Antibody Fv variants against a DUF5675 domain-containing protein

A phenylalanine on a helix, flanked by a tryptophan and a glutamine, marks this site on the target, a DUF5675 domain-containing protein. All structures and binding effects described here come from computation, not measurement.

Target sequence: MKTVQIYRTWHDKSEPTSKQTLGFMTVQDEFGRPLFAGICMERGWVDNKKMVSCIPVGLYEIRLEKSPRFNRLLWEVYGVENRSECKFHAANYWFQLNGCIAPGQLLKDINKDGYYDVTNSRNTLNNFHAAMGNDTRAILHISNK

Starting Fv: VH: QVQLQESGPGLVKPSETLSLTCTVSGFSVSDSDWHWVRQAPGKGLEWLGVIYISGITNYNTPFTSRLTISVDTSKNQFSLKLSSVTAADTAVYYCARSLDGALEHWGQGTLVTVSS VL: EIVLTQSPDFQSVTPKEKVTITCRASQSVEDNLHWYQQKPDQSPKLLIKHASESLSGIPSRFSGSGSGTDFTLTINSLEAEDAATYYCQQDKGQPWTFGQGTKLEIK

A model of the two together, with the target as the first chain:
Amino acid sequence: MKTVQIYRTWHDKSEPTSKQTLGFMTVQDEFGRPLFAGICMERGWVDNKKMVSCIPVGLYEIRLEKSPRFNRLLWEVYGVENRSECKFHAANYWFQLNGCIAPGQLLKDINKDGYYDVTNSRNTLNNFHAAMGNDTRAILHISNK
Amino acid sequence: QVQLQESGPGLVKPSETLSLTCTVSGFSVSDSDWHWVRQAPGKGLEWLGVIYISGITNYNTPFTSRLTISVDTSKNQFSLKLSSVTAADTAVYYCARSLDGALEHWGQGTLVTVSS
Amino acid sequence: EIVLTQSPDFQSVTPKEKVTITCRASQSVEDNLHWYQQKPDQSPKLLIKHASESLSGIPSRFSGSGSGTDFTLTINSLEAEDAATYYCQQDKGQPWTFGQGTKLEIK
Repeated sequence: MKTVQIYRTWHDKSEPTSKQTLGFMTVQDEFGRPLFAGICMERGWVDNKKMVSCIPVGLYEIRLEKSPRFNRLLWEVYGVENRSECKFHAANYWFQLNGCIAPGQLLKDINKDGYYDVTNSRNTLNNFHAAMGNDTRAILHISNK
Repeated sequence: QVQLQESGPGLVKPSETLSLTCTVSGFSVSDSDWHWVRQAPGKGLEWLGVIYISGITNYNTPFTSRLTISVDTSKNQFSLKLSSVTAADTAVYYCARSLDGALEHWGQGTLVTVSS
Repeated sequence: EIVLTQSPDFQSVTPKEKVTITCRASQSVEDNLHWYQQKPDQSPKLLIKHASESLSGIPSRFSGSGSGTDFTLTINSLEAEDAATYYCQQDKGQPWTFGQGTKLEIK
């Protein structure tokens, strides 16, 4: 199986709730060869709370599933306690995510709200899908650094 | 099948508050981003603002002090309030749905005239 | 604010012709650019999303291309029913903005 690694490197400390988490995202094949690298953006950590929190660190299976919301195939994270519909999808801003993971190329404060946004999220998502090839299942490892 | 329908008064007096409701059917109001867009007679489209699934709102710059967009999940509706209206606010008002930046579903539009 | 400038503002066209409409953004919107058709007294209808993504229920004669700042909507064999005003819209920057519109009429 291919392995997707998310390495969370920045955690927003806003009060009363953390808004965003930023990190790096990589894909490796079963031989450890690098297939993809990018930036990722998630919601801030708020105790795995639905609609406001990123998902916990750990190991997950991810599966390629049809998303009714986006009417396309997207990689979905499985086995997240008390969560559903946690997917990799394109977004510009942290508040477009409700537990999902947005890949991107660079960080930029596009809307001038004091929080970073991601650039080229759709293109980066497409490159992530290309790196997964014909696979429909993979391993996801989310860690803090 | 998603359907959107605007409702509210067609005539509003200057300095009063314009209040519109968009009724959503075929889909939950909790599962999308919801927009208001207007079009003055004979003019182009003007984006007014959005309420995201998260409940966070963003309004176009001229409207930041006058506009409120809110959701009523119990009625499957979202609404617009625009305070202190003038004749320049006369337009057809559309509600619209987005998921990924495109406005995929639109209401029929409702004409609101601001006149004494 | 990201300004979208369409060209032309107006075009009189003959059925069966290939028609192109352009949209230029004042800064890169990547592929966050969408096209709408609006017929008189009707609400806008989404034709193309994300610069070039085709939609179910939209005739195949409509196609989009471009990225960054320069985008094109193409109608590859104009039909009489395509007489309408066409708008581009971006969602890369807030506020979201529309182009000023391009009106197509049939000769």

Numbering is sequential along each chain. Binder residues are marked heavy or light, and all others belong to the target. Each step is made on the best design so far and compared with it.

Step 1. D to S at light position 31 is predicted to be strongly deleterious and is not kept. This CDR-L1 aspartate forms a salt bridge with target R122, which uncharged serine cannot do. That may explain the loss, but the variant cannot be placed reliably on the target.

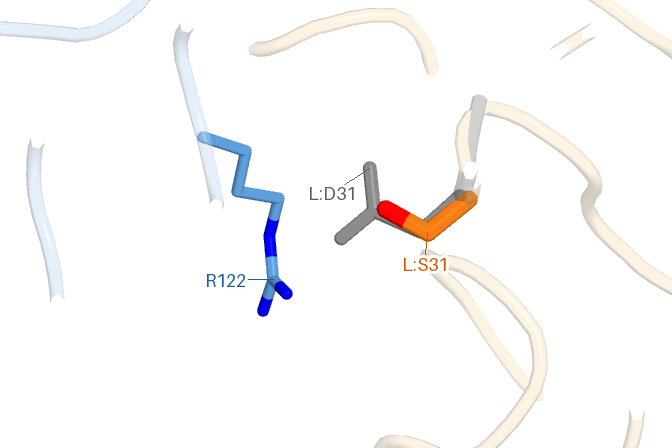
D to S at light position 31 beside target R122, with the old side chain gray, the new one orange and the target blue. Only one of the repeated predictions is pictured each time, with dashes for its possible hydrogen bonds; some don't hold up in repeat predictions, and the text doesn't count them.

Step 2. Y to L at heavy position 52, together with D to G at light position 91, gives a large predicted loss, and both are dropped. The tyrosine rests against target F95 and Q96, while the aspartate's backbone hydrogen-bonds to target N92. The variant has no dependable modelled position, and neither mutation can be blamed alone.

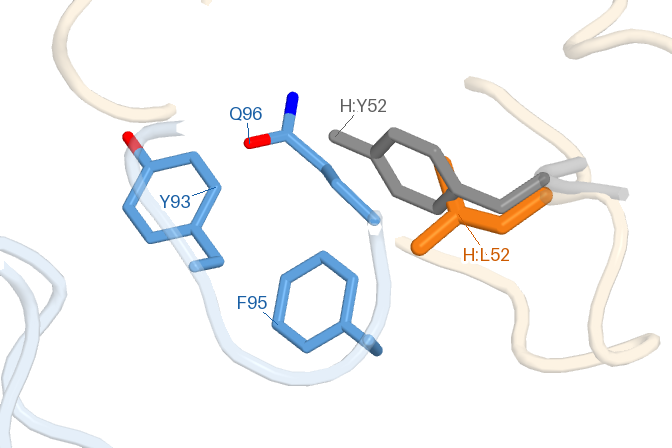
Y to L at heavy position 52, laid onto the earlier design's pose, with target Y93, F95 and Q96.

Step 3. D to Q at light position 91 makes a much poorer predicted binder and is discarded. The binding arrangement is again uncertain. Glutamine could supply the same backbone bond to target N92, so that contact does not explain the result. The aspartate may instead help shape CDR-L3.

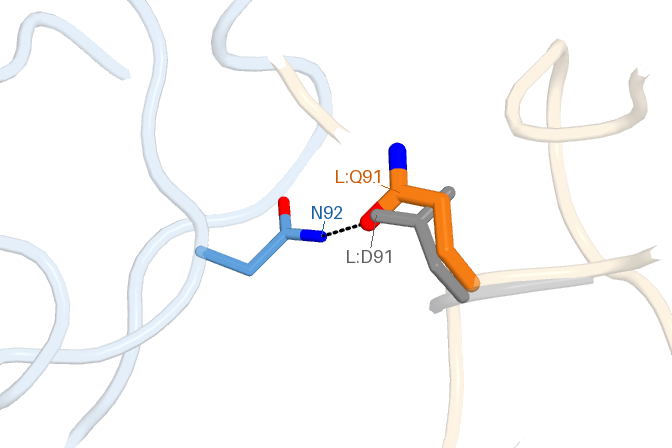
D to Q at light position 91, with target N92.

Step 4. G to F at heavy position 101 is predicted to be beneficial and is carried forward. Glycine makes no lasting contact, whereas the ring reaches from CDR-H3 to target A90, A91 and Q96, probably filling empty space beside the two small alanines. Heavy I53 also gains contact with target M51, while heavy S54 loses its hydrogen bond to the backbone of target F95.

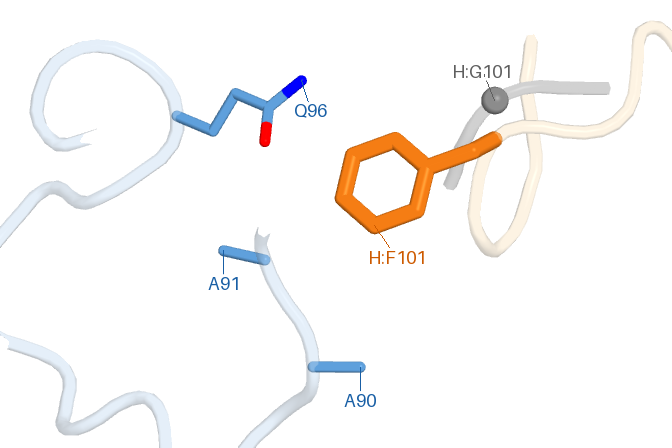
G to F at heavy position 101, with target A90, A91 and Q96.

Step 5. Q to V at light position 94 is predicted to be neutral, so glutamine stays. Both side chains lie against target Y93 and F95, suggesting that this contact does not need the amide. A new contact between heavy N58 and target F95 brings no net advantage.

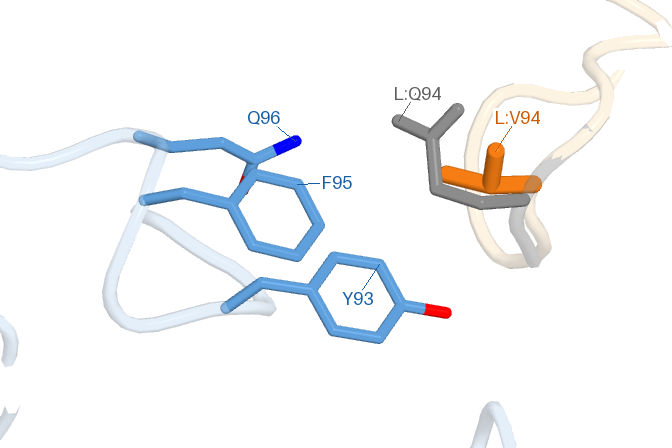
Q to V at light position 94, with target Y93, F95 and Q96.

Step 6. S to N at heavy position 54 and D to W at heavy position 100 are together predicted to be harmless, but no better, and are not kept. Where serine only grazes the target, asparagine hydrogen-bonds to N98 and the F95 backbone. Tryptophan retains contact with target F70 and adds R69, H89 and Q96, but gives up the aspartate's salt bridge to R122. Heavy F101 also loses target A91 and Q96, so gains and losses may cancel.

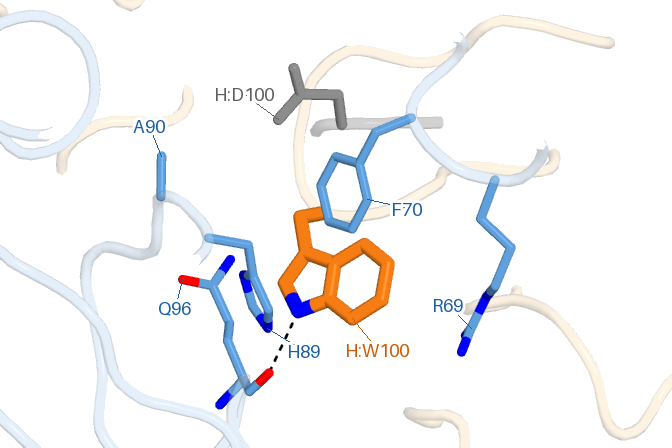
D to W at heavy position 100, with the old binder laid onto the new pose, beside target R69, F70, H89 and Q96.

Step 7. K to Y at light position 92 brings a predicted gain and joins the best design so far. Tyrosine preserves the backbone hydrogen bond to target Y93 and the contact with I110, but lacks the lysine's bonds to N92 and the V118 backbone. Light Q94 gains target N111, while light E53 and light D91 lose polar contacts. These changes do not clearly explain the gain, though a ring may suit the nonpolar I110 better than a charged chain.

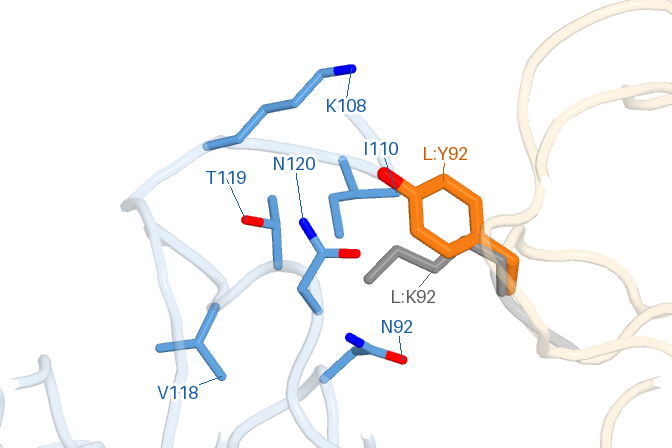
K to Y at light position 92, with target N92, I110 and V118.

Step 8. N to S at light position 32 is predicted to be neutral and is not adopted. The asparagine's hydrogen bond to target N92 disappears, and serine only brushes R122. That bond seems dispensable, perhaps because water can replace it.

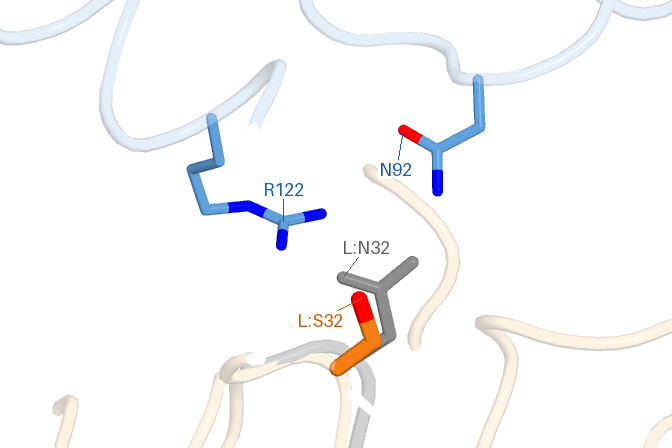
N to S at light position 32, with target N92 and R122.

Step 9. D to E at heavy position 100 is predicted to be harmful, so aspartate remains. Glutamate still touches target F70 but loses the salt bridge to R122, which pairs with light E53 instead. Among other shifts, heavy L99 loses target R69 and heavy F101 loses Q96. The longer chain may unsettle CDR-H3. The same bridge is lost without net cost in step 6, where added contacts may compensate.

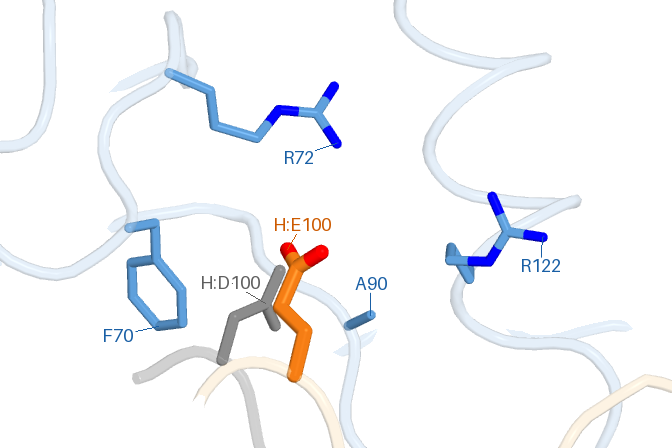
D to E at heavy position 100, with target F70, R72, A90 and R122.

Step 10. S to I at heavy position 54 plus I to F at heavy position 56 yields a better predicted binder, and both are carried forward. Serine hardly reaches the target, while the new isoleucine sits against M51, F95 and N98. Phenylalanine keeps its predecessor's partners, target W94 and F95. CDR-H2 probably covers this largely hydrophobic patch more fully, although the two contributions are not separated here.

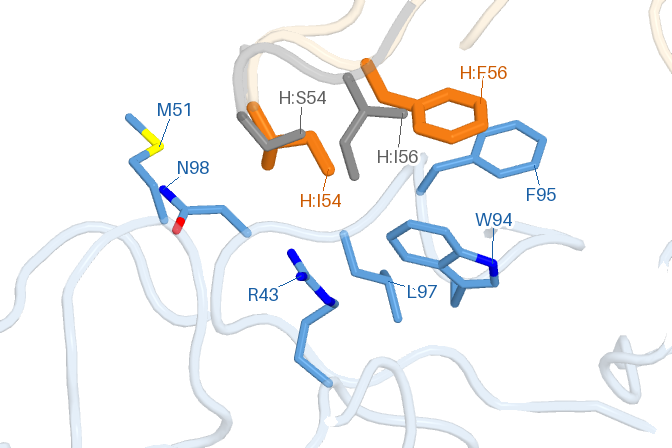
S to I at heavy position 54 and I to F at heavy position 56, with target M51, W94, F95 and N98.

Step 11. S to V at heavy position 30 and I to R at heavy position 54 are jointly predicted to be very harmful and are dropped. Neither residue at heavy position 30 has a stable target contact. Arginine retains target M51 but loses F95 and N98. A positive charge near target R43 and a nonpolar patch is a plausible cause, though the valine may contribute.

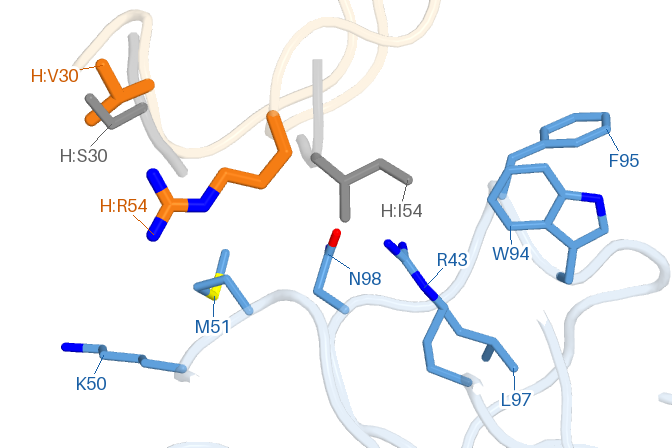
I to R at heavy position 54 and S to V at heavy position 30, with target R43, M51, F95 and N98.

Step 12. S to M at heavy position 30 with L to W at heavy position 99 produces a predicted loss, and neither is kept. Heavy position 30 still has no steady partner. Tryptophan extends the leucine's contact with target F70 to P68 and R69, but heavy I53 loses R69 and heavy F101 shifts from Q96 toward A90 and N92. The bulky ring may displace its neighbours, though it is not tested alone.

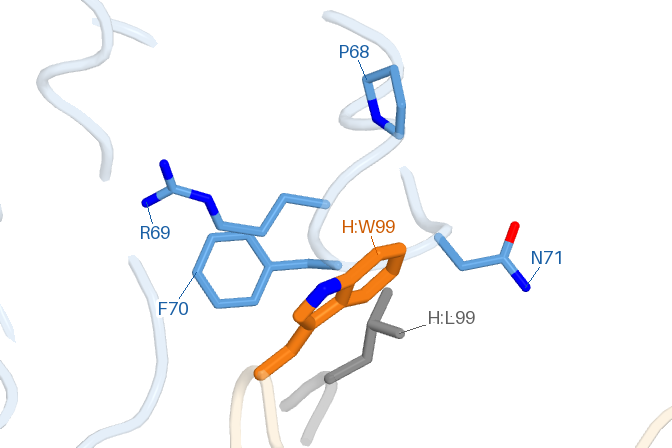
L to W at heavy position 99, with target P68, R69 and F70.

Step 13. F to M at heavy position 56 is predicted to be highly deleterious, so phenylalanine stays. Methionine still meets target W94 and F95, but light Q94 loses Y93 and F95, and heavy I53 loses R69. A flat, rigid ring probably fits the two target aromatics better than a flexible chain does.

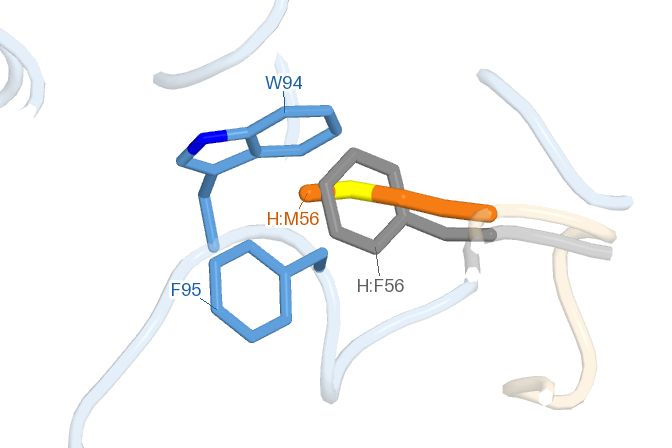
F to M at heavy position 56, with target W94 and F95.

Step 14. Y to I at heavy position 52 leaves a far poorer predicted binder and is rejected. Tyrosine spans target F95 and Q96, whereas isoleucine reaches only F95, and heavy I54 loses its own contact there. The ring's reach appears to matter, which also fits the leucine variant in step 2.

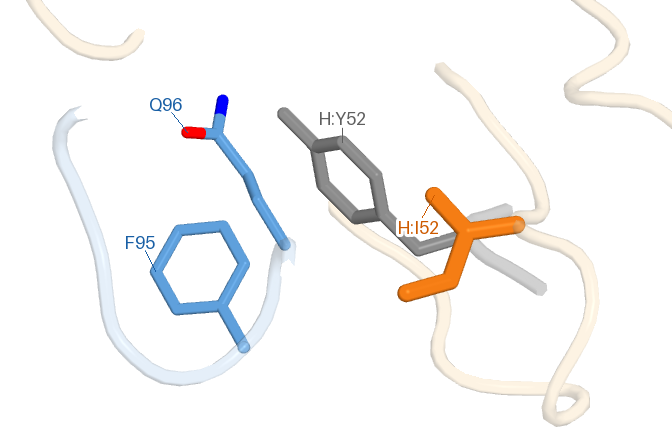
Y to I at heavy position 52, with target F95 and Q96.

Step 15. F to N at heavy position 101 is predicted to be deleterious and is not retained. A hydrogen bond to target Q96 replaces the ring's packing against A91 and Q96. With glycine also ranking below phenylalanine, this spot seems to reward nonpolar bulk.

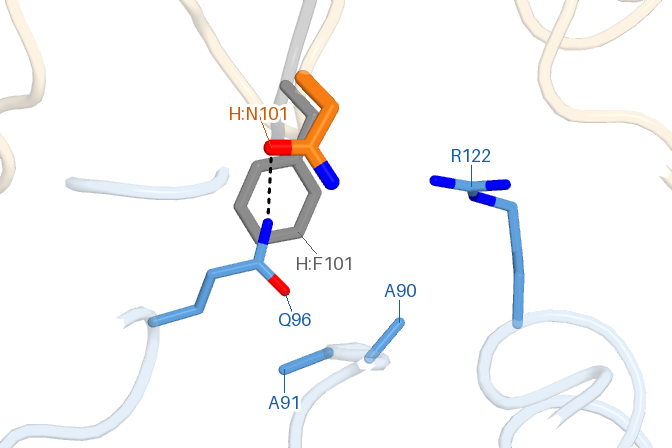
F to N at heavy position 101, with target A90, A91 and Q96.

Step 16. D to W at heavy position 33 causes a large predicted loss and is discarded. The CDR-H1 aspartate only skims target R69, while tryptophan lies against Q96. Elsewhere, light N32 loses its bond to target N92 and light Q94 loses F95, though heavy F101 and light E53 gain contacts. The contacts leave the size of the loss unexplained, but crowding around Q96 is possible.

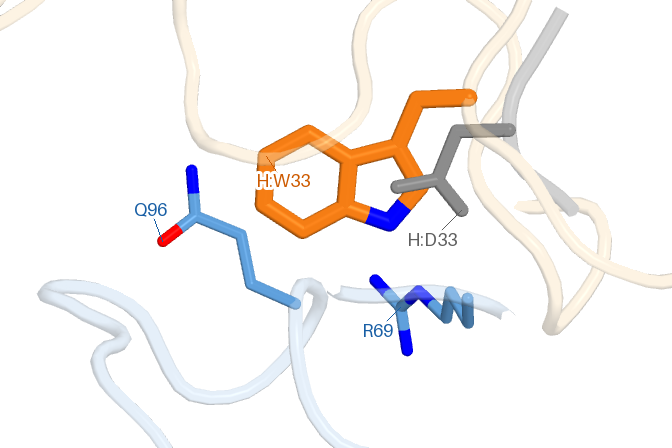
D to W at heavy position 33, with target R69 and Q96.

The best design overall is that of step 10, a far better predicted binder than the start. It carries heavy I54, heavy F56, heavy F101 and light Y92.

Final Fv: VH: QVQLQESGPGLVKPSETLSLTCTVSGFSVSDSDWHWVRQAPGKGLEWLGVIYIIGFTNYNTPFTSRLTISVDTSKNQFSLKLSSVTAADTAVYYCARSLDFALEHWGQGTLVTVSS VL: EIVLTQSPDFQSVTPKEKVTITCRASQSVEDNLHWYQQKPDQSPKLLIKHASESLSGIPSRFSGSGSGTDFTLTINSLEAEDAATYYCQQDYGQPWTFGQGTKLEIK

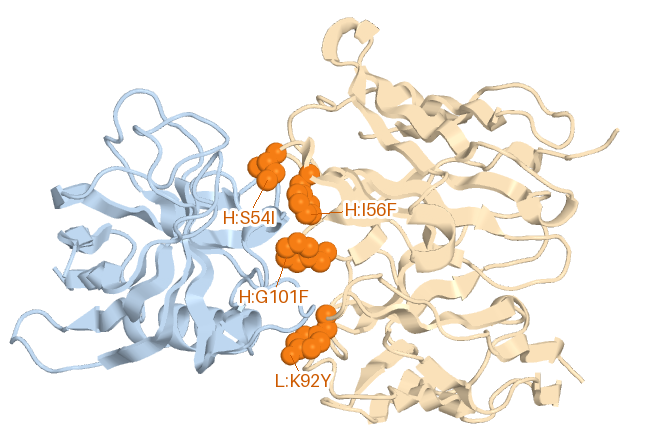
The whole final complex, with the target pale blue, the binder pale orange and the side chains that differ from the start as orange spheres.

The predictions favor aromatic and nonpolar side chains around target W94, F95 and Q96: tyrosine at heavy position 52, phenylalanine at heavy positions 56 and 101, and probably isoleucine at heavy position 54. They also favor tyrosine at light position 92, beside target I110. Near target R122, aspartate is preferred to glutamate at heavy position 100. The aspartates at light positions 31 and 91 look worth keeping, although they are tested only in the starting design and have no steady contact in the final one. Light position 32 tolerates serine, and light position 94 tolerates valine. The predictions argue against replacing the heavy chain's interface rings with aliphatic or polar side chains, and against tryptophan at heavy position 33. On paired evidence only, they also disfavor arginine at heavy position 54 and tryptophan at heavy position 99.